# Substitutions in a nanobody against a bleomycin resistance protein

A tryptophan on a β-strand is the most distinctive residue of the site examined here, on a bleomycin resistance protein from Bacteroidota. The strands also carry a phenylalanine, a tyrosine and an isoleucine, and the loops add a methionine, a pair of glycines, an arginine, an aspartate and another tyrosine.

Target sequence: MQFLSLRPFIPSGKNFQWSKEFFQEIGFNCTWDMGGYAGFENGNCKFILQDYDQKEFAENLMITVNVPDIVAFRTALLEKQFPQKFGIRMGEISDQPYGREVNIIDLAGVCWHFVE

The binder is a nanobody (VHH) of 119 residues, whose variable loops are called CDR1, CDR2 and CDR3.

Starting sequence: EVQLVESGGGVVQPGGSLRLSCAASGFISSGNIYYWYRQAAGIERELIASINHRGSSRYVDSVKGRFTISRDNSENTMYLQMNSLRAEDTGLYYCATMSHDDDRLTLVWGQGTLVTVSS

The predicted pose of the binder on its target:
Amino acid sequence: MQFLSLRPFIPSGKNFQWSKEFFQEIGFNCTWDMGGYAGFENGNCKFILQDYDQKEFAENLMITVNVPDIVAFRTALLEKQFPQKFGIRMGEISDQPYGREVNIIDLAGVCWHFVE
Amino acid sequence: EVQLVESGGGVVQPGGSLRLSCAASGFISSGNIYYWYRQAAGIERELIASINHRGSSRYVDSVKGRFTISRDNSENTMYLQMNSLRAEDTGLYYCATMSHDDDRLTLVWGQGTLVTVSS
Repeated sequence: MQFLSLRPFIPSGKNFQWSKEFFQEIGFNCTWDMGGYAGFENGNCKFILQDYDQKEFAENLMITVNVPDIVAFRTALLEKQFPQKFGIRMGEISDQPYGREVNIIDLAGVCWHFVE
Repeated sequence: EVQLVESGGGVVQPGGSLRLSCAASGFISSGNIYYWYRQAAGIERELIASINHRGSSRYVDSVKGRFTISRDNSENTMYLQMNSLRAEDTGLYYCATMSHDDDRLTLVWGQGTLVTVSS
């Protein structure tokens, strides 16, 4: 048996449209939108953004996304003033056993690990 | 399987009111969003209202102030209160929600309930 894809449903937090902009500016592409659900992808990294605001669920969810160059990734977001624009926390680059990473807490409270 | 059954349609004069119901059965996530669509003859279904898990609602401009969507989570039922009805509101009204059965990306629909506004 071969699995073709995996797409989690990710809560948007209170503002679905603003959350769409957040993920587009990180580098995902919105490929469809059906009013409260929207498909996002970049390469093989896919998820469905859901108009859903549940803090306890979001704060217990973590996602890892591998990127080819964590310094370039973080620098690009800082040049856009991404953390200030969205009022979110973006970590510094840290060394981990699985690679260098930057953590971003999204608008719903989900922790995204971007790992080189 | 999720199933939706609409009811409450009928014939009403312009300026009148109707209340549509949508009873849901099967497994439905607490985070599901419910929708009302309508379809006039020869036209694609159009979204007219939605309501999220917290009861926050959105409407297209043509029904704003006249229609009210609501939900009763204890009864798995959604409602559309339609006031000040106009001839152009005539059509088949469908409720919809995200399927959580075998279909990854599809809305499930009811069979529709017919609303006719005529004098």

Positions are numbered sequentially along each chain, without an antibody numbering scheme. All structures and binding effects described here are computed predictions, not experimental observations. Each mutant is made from, and compared with, the best design so far, called the baseline. Substitutions are always in the binder.

## CDR2 and neighbouring CDR1

The first mutant is H53P, in CDR2. The starting design has no reliable placement on the target, so no contacts can be assigned to the histidine. The mutant ranks lower. Its placement is uncertain too, which leaves no structural explanation for the drop.

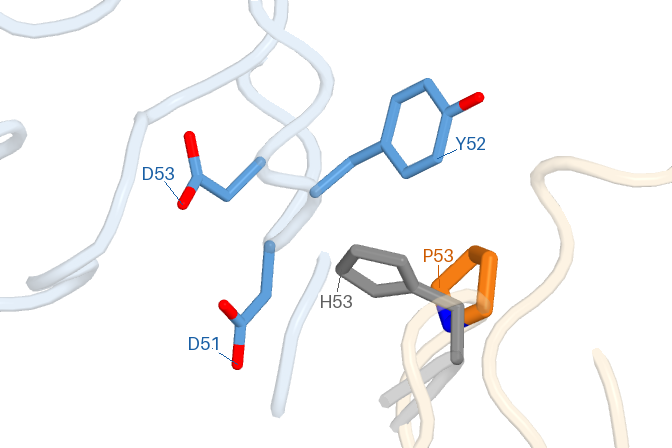
H53P with target D51, Y52 and D53; in close-ups the old side chain is gray, the new one orange and the target's residues blue. These views use one predicted model apiece and draw its polar contacts as dashes; the text goes by what most predictions agree on, which may be fewer bonds.

N32F+H53P pairs the same proline with a phenylalanine in CDR1, replacing residues with no known partners. The pair is predicted to bind worse than the baseline. The extra hydrophobic surface does not bring a defined binding mode.

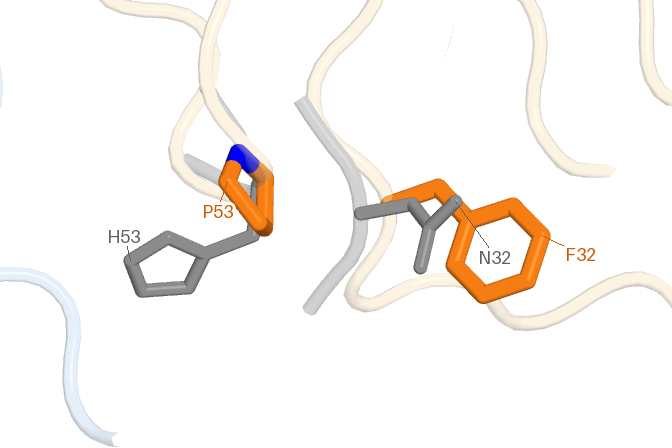
N32F+H53P, with the old binder laid onto the new pose and no target residue close enough to be drawn.

N52Y+H53Y puts adjacent tyrosines in CDR2, in place of an asparagine and a histidine whose contacts are undefined. This mutant underperforms in silico. Tyrosines are common in antibody interfaces because they can both pack and hydrogen-bond, but these do not settle the nanobody on the target.

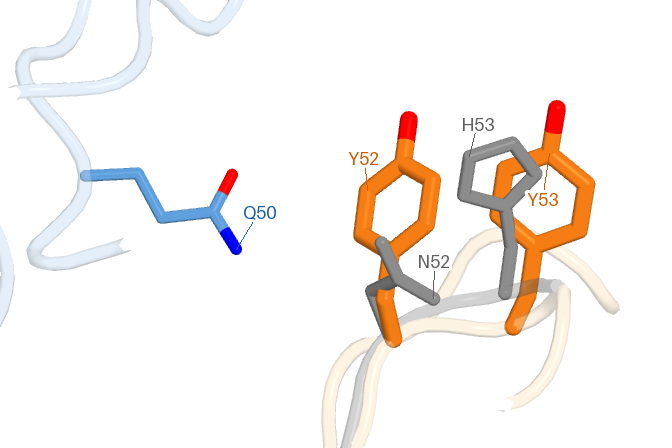
N52Y+H53Y with target Q50, the old binder laid onto the new pose.

H53F exchanges the same histidine, still without a known partner, for a nonpolar ring. It ranks lower, and the starting design remains the baseline. The complex is again too uncertain to suggest a cause.

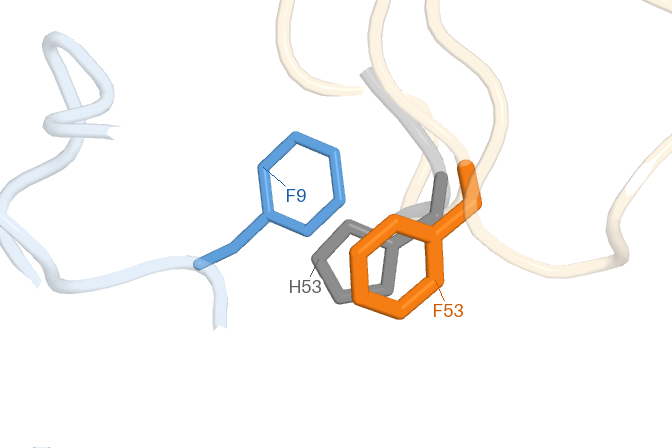
H53F with target F9, the old binder laid onto the new pose.

R54G removes a long, positive CDR2 side chain that has no assignable contacts. The modelled interface improves, and R54G is carried forward. The nanobody now has a credible placement, although its G54 makes no consistent contact with the target. The benefit is probably indirect: glycine may allow a more suitable turn, or the arginine may have been in the way.

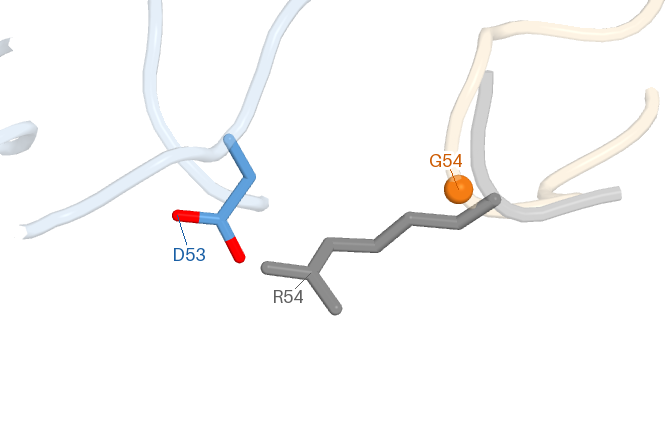
R54G with target D53.

## CDR3 and the target's strands

H100L+L105M changes CDR3, where binder H100 has no regular partner and L105 rests against target F9, W32 and I48. The mutant is predicted to bind better and becomes the baseline. Binder L100 now meets target F9, while M105 keeps the old leucine's partners and adds target Y37. A nonpolar leucine and a flexible methionine plausibly suit this aromatic patch, though their contributions cannot be separated.

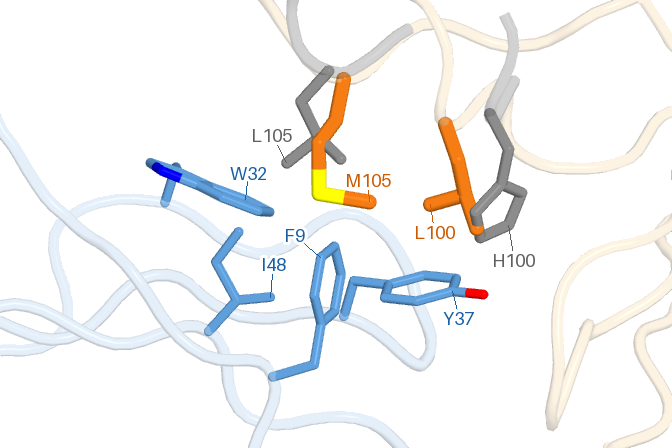
H100L+L105M with target F9, W32, Y37 and I48.

## Around target Q50, D51 and Y52

G31Y+N52Y introduces a tyrosine into each of CDR1 and CDR2. In the baseline, the backbone of binder G31 hydrogen-bonds to target Q50, and binder N52 both touches and hydrogen-bonds to target D51. The combination is predicted to be severely damaging. No dependable placement remains, perhaps because the rings crowd a close polar contact; either substitution could be responsible.

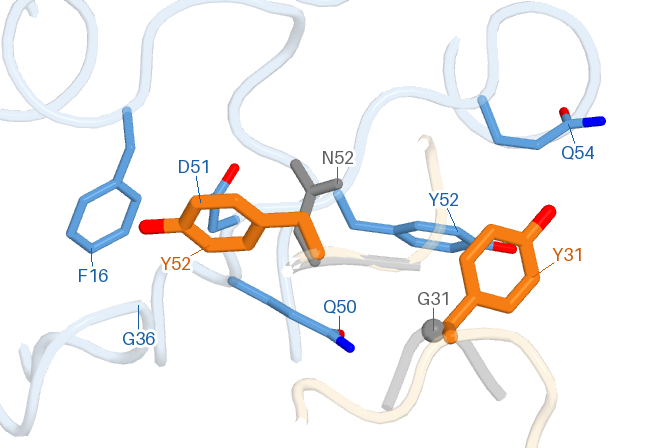
G31Y+N52Y laid onto the earlier design's pose, with target F16, G36, Q50, D51, Y52 and Q54.

G31L+H53P+R58K+M98A spans all three loops. Binder G31 has its backbone bond to target Q50, H53 lies against target Y52, R58 forms a salt bridge with target D51, and M98 touches target M34 and Y37. This mutant outperforms the baseline in silico, and all four substitutions are kept.

Binder L31 retains the backbone bond and joins P53 against target Y52. Binder K58 preserves the salt bridge, and A98 touches only target Y37. New hydrogen bonds run from the backbones of binder I33 and D103 to target Y37 and R7, respectively, and binder N52 shifts its bond to the backbone of target D51. Binder S30 loses a backbone bond to target Q50, and M105 leaves target I48. Such widespread changes suggest that the nanobody reseats itself, with no single substitution taking the credit. H53P, unfavorable alone in the starting design, is at least accommodated here.

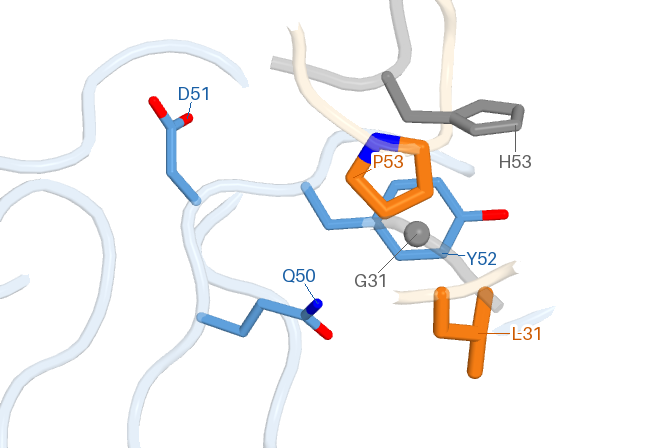
G31L+H53P with target Q50, D51 and Y52.

L31W+R104S enlarges a CDR1 side chain and shortens one in CDR3. Binder L31 contacts target Q50 and Y52, and R104 lies against target W32. The modelled interface deteriorates sharply. Yet both new residues keep those contacts, and binder A98 and M105 even gain packing with target M34. The contacts do not explain the loss.

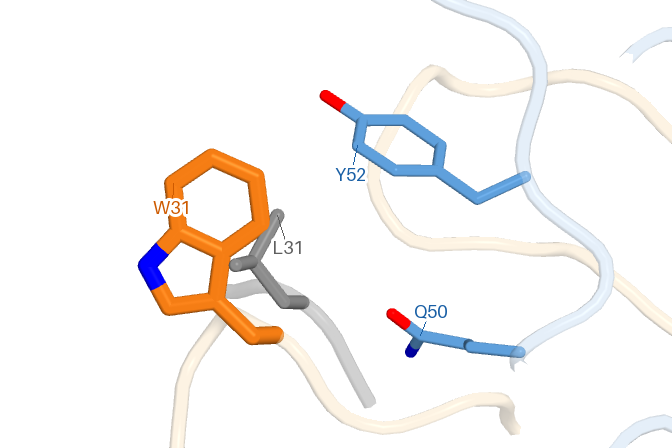
L31W with target Q50 and Y52.

P53K+D103L replaces the proline beside target Y52 and the CDR3 aspartate whose backbone hydrogen-bonds to target R7 and W32. It ranks far lower. The nanobody can no longer be placed reliably. Leucine has the same backbone groups as aspartate, so the cause may be a change of loop shape at either position.

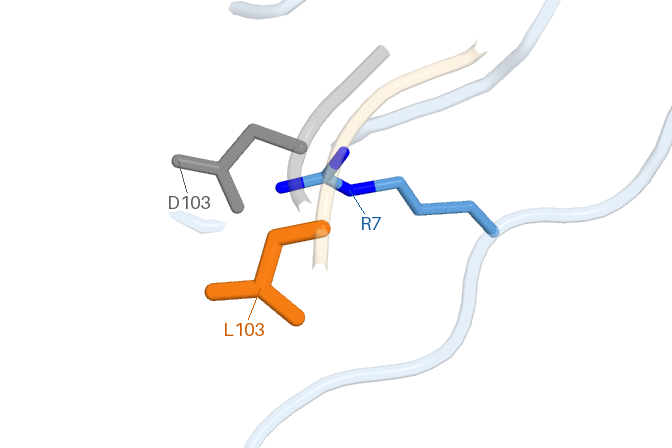
D103L with target R7.

## Around target M34 and Y37

N32F is now tested alone, replacing a CDR1 asparagine that only grazes target Y37 and Q50. The mutant is predicted to bind worse. The ring merely brushes target Y37, while binder M105 gains target M34 and L31 loses target Y52. The added bulk may disturb CDR1 without finding much to pack against.

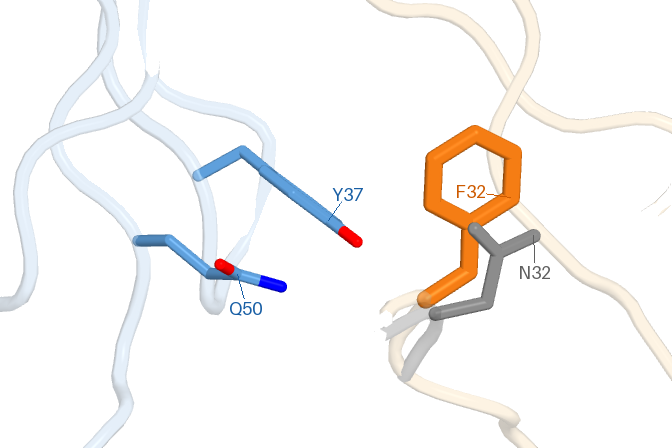
N32F with target Y37 and Q50.

I33W+M105E alters two nonpolar residues. Binder I33 sits against target G36 and Y37, with a backbone bond to the latter, and M105 covers target F9, W32 and Y37. The pair underperforms by a wide margin in silico. No well-defined complex remains. Burying a glutamate's charge among aromatic rings is probably costly, and tryptophan may be too large for the isoleucine's space, but neither effect is isolated.

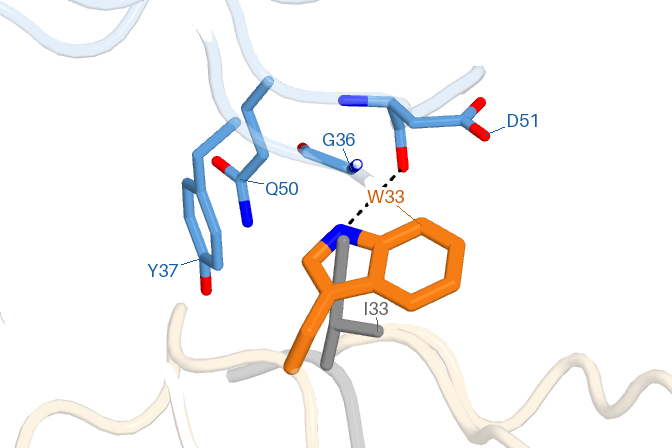
I33W with target G36, Y37, Q50 and D51.

L107P puts proline near the end of CDR3, where the leucine touches target M34. Predicted binding is much worse. The mutant has no trustworthy placement, so its contacts cannot be read. Proline restricts the backbone and removes an amide hydrogen, which may unsettle the loop in this particular sequence.

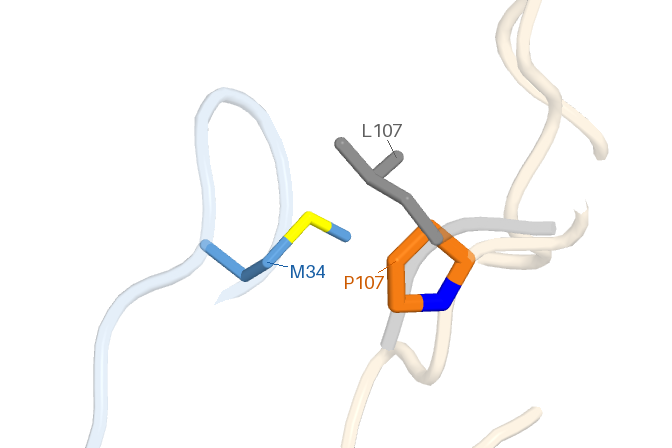
L107P laid onto the earlier design's pose, with target M34.

## CDR2 and CDR3 across the site

P53R+K58D changes the CDR2 residues that pack against target Y52 and form the salt bridge with target D51. The mutant ranks far below the baseline. Its binding mode is undefined. An aspartate at binder position 58 would be expected to repel target D51, although the arginine at 53 may also contribute.

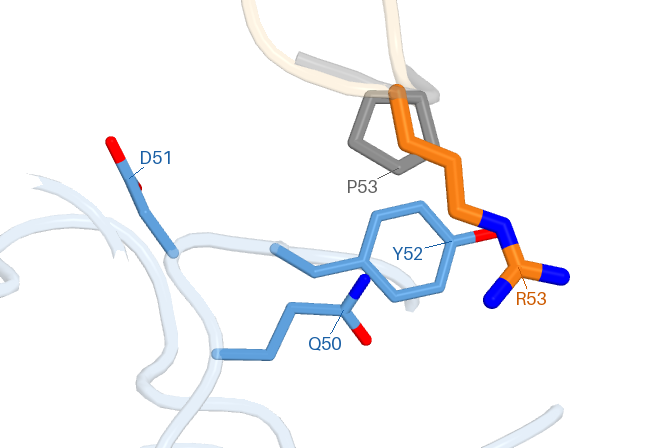
P53R with target Q50, D51 and Y52.

N32F+L107P combines two substitutions already tested singly, removing the asparagine that skims target Y37 and Q50 and the leucine on target M34. The pair is predicted to be tolerated, ranking about level with the baseline, which stays unchanged. Binder P107 keeps the contact with target M34, and F32 just reaches target Y37. Binder Y35 and A98 gain target M34, and M105 regains target I48. This packing may compensate, but it is unclear why two individually unfavorable substitutions are neutral together.

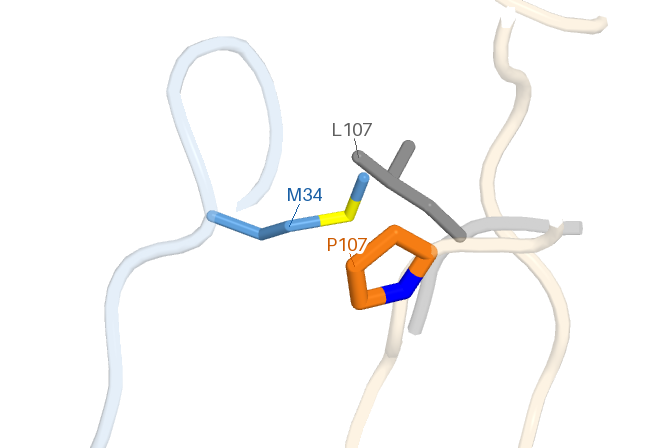
L107P with target M34.

K58Y+M105Y places tyrosines at the salt bridge to target D51 and over target F9, W32 and Y37. The modelled interface deteriorates greatly, with no reliable placement left. Loss of the positive charge is one possible reason, and a rigid ring fitting less well than methionine is another.

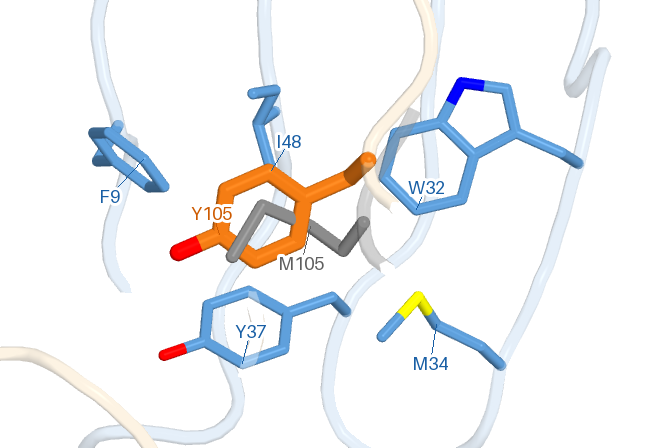
M105Y with target F9, W32, M34, Y37 and I48.

D103Q+M105F stays within CDR3, replacing the aspartate whose backbone bonds to target R7 and W32 and the methionine on the aromatic patch. It is predicted to be highly damaging. The nanobody's position again becomes uncertain. This fits a preference for a non-aromatic side chain at binder position 105, though the glutamine could also be at fault.

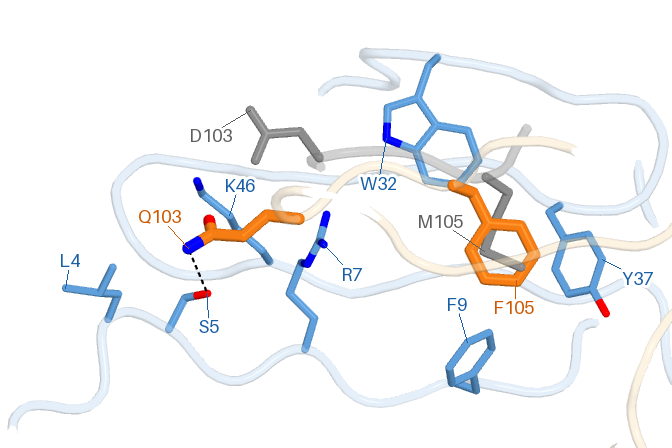
D103Q+M105F with target L4, S5, R7, F9, W32, Y37 and K46.

## CDR1 and the base of CDR3

S29F+Y34M changes two CDR1 residues, neither of which has a consistent target contact. The pair is predicted to be advantageous and joins the baseline. Binder F29 and M34 have no regular partners either, but binder Y35, A98 and M105 all gain packing against the target's M34, while L31 loses target Y52. One or both substitutions probably act indirectly, by adjusting how the loops sit.

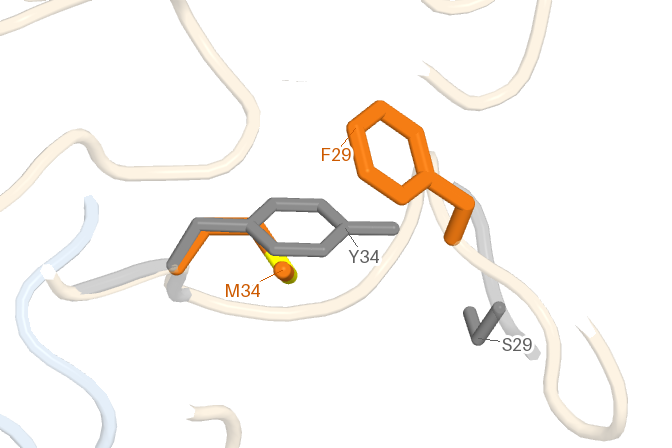
S29F+Y34M, with the old binder laid onto the new pose and no target residue near enough to be drawn.

A98V adds two methyl groups at the base of CDR3, where the alanine touches target M34 and Y37. The mutant ranks much lower. Valine keeps both partners, but binder Y35 and M105 lose target M34, and Y35 packs against target G35 instead. Since the longer methionine was accommodated here earlier, the trouble may be valine's branching close to the backbone, which could displace its neighbours.

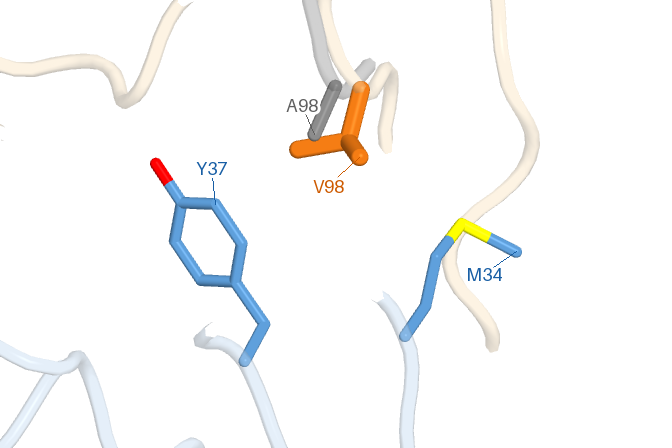
A98V with target M34 and Y37.

## The whole interface

The best design is the baseline reached with S29F+Y34M, and it carries S29F+L31's parent substitution G31L together with Y34M+H53P+R54G+R58K+M98A+H100L+L105M. It ranks far higher than the starting design, and its interface is predicted with confidence.

Final sequence: EVQLVESGGGVVQPGGSLRLSCAASGFIFSLNIMYWYRQAAGIERELIASINPGGSSKYVDSVKGRFTISRDNSENTMYLQMNSLRAEDTGLYYCATASLDDDRMTLVWGQGTLVTVSS

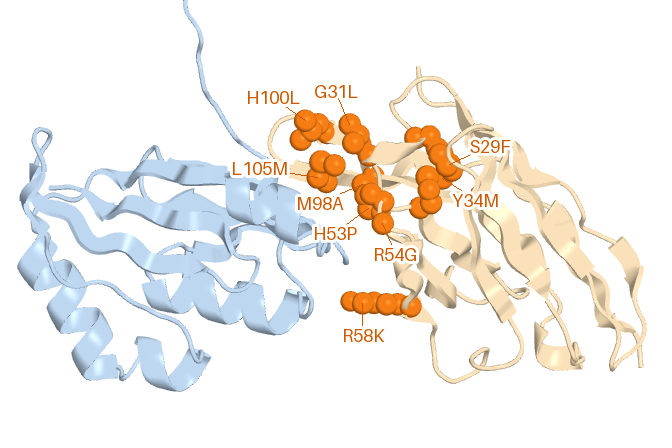
The whole final complex, with the target pale blue, the binder pale orange and the side chains that differ from the start as orange spheres.

The predictions favor a binder that covers the target's hydrophobic patch with adaptable nonpolar side chains. Methionine at binder position 105 spans target F9, W32, M34 and Y37. Binder Y35, L107 and a small alanine at 98 gather around target M34, while I33 fits against target G36 and Y37, and R104 lies on target W32.

On the polar side, the favored designs keep a positive residue at binder position 58 and an asparagine at 52, both facing target D51, with proline at 53 against target Y52. Backbone hydrogen bonds from binder positions 31, 33 and 103 suggest that loop shape matters alongside side-chain chemistry. So do the gains from glycine at 54 and from S29F+Y34M, which come without steady contacts of their own.

The predictions disfavor valine at binder position 98, and N32F or L107P alone. On the weaker evidence of paired substitutions, they also disfavor glutamate or an aromatic ring at 105, loss of the positive charge at 58, large rings at 31, 33 or 52, long positive side chains at 53, and replacement of D103 or R104. These effects do not simply add, so each is best judged in the sequence that will carry it.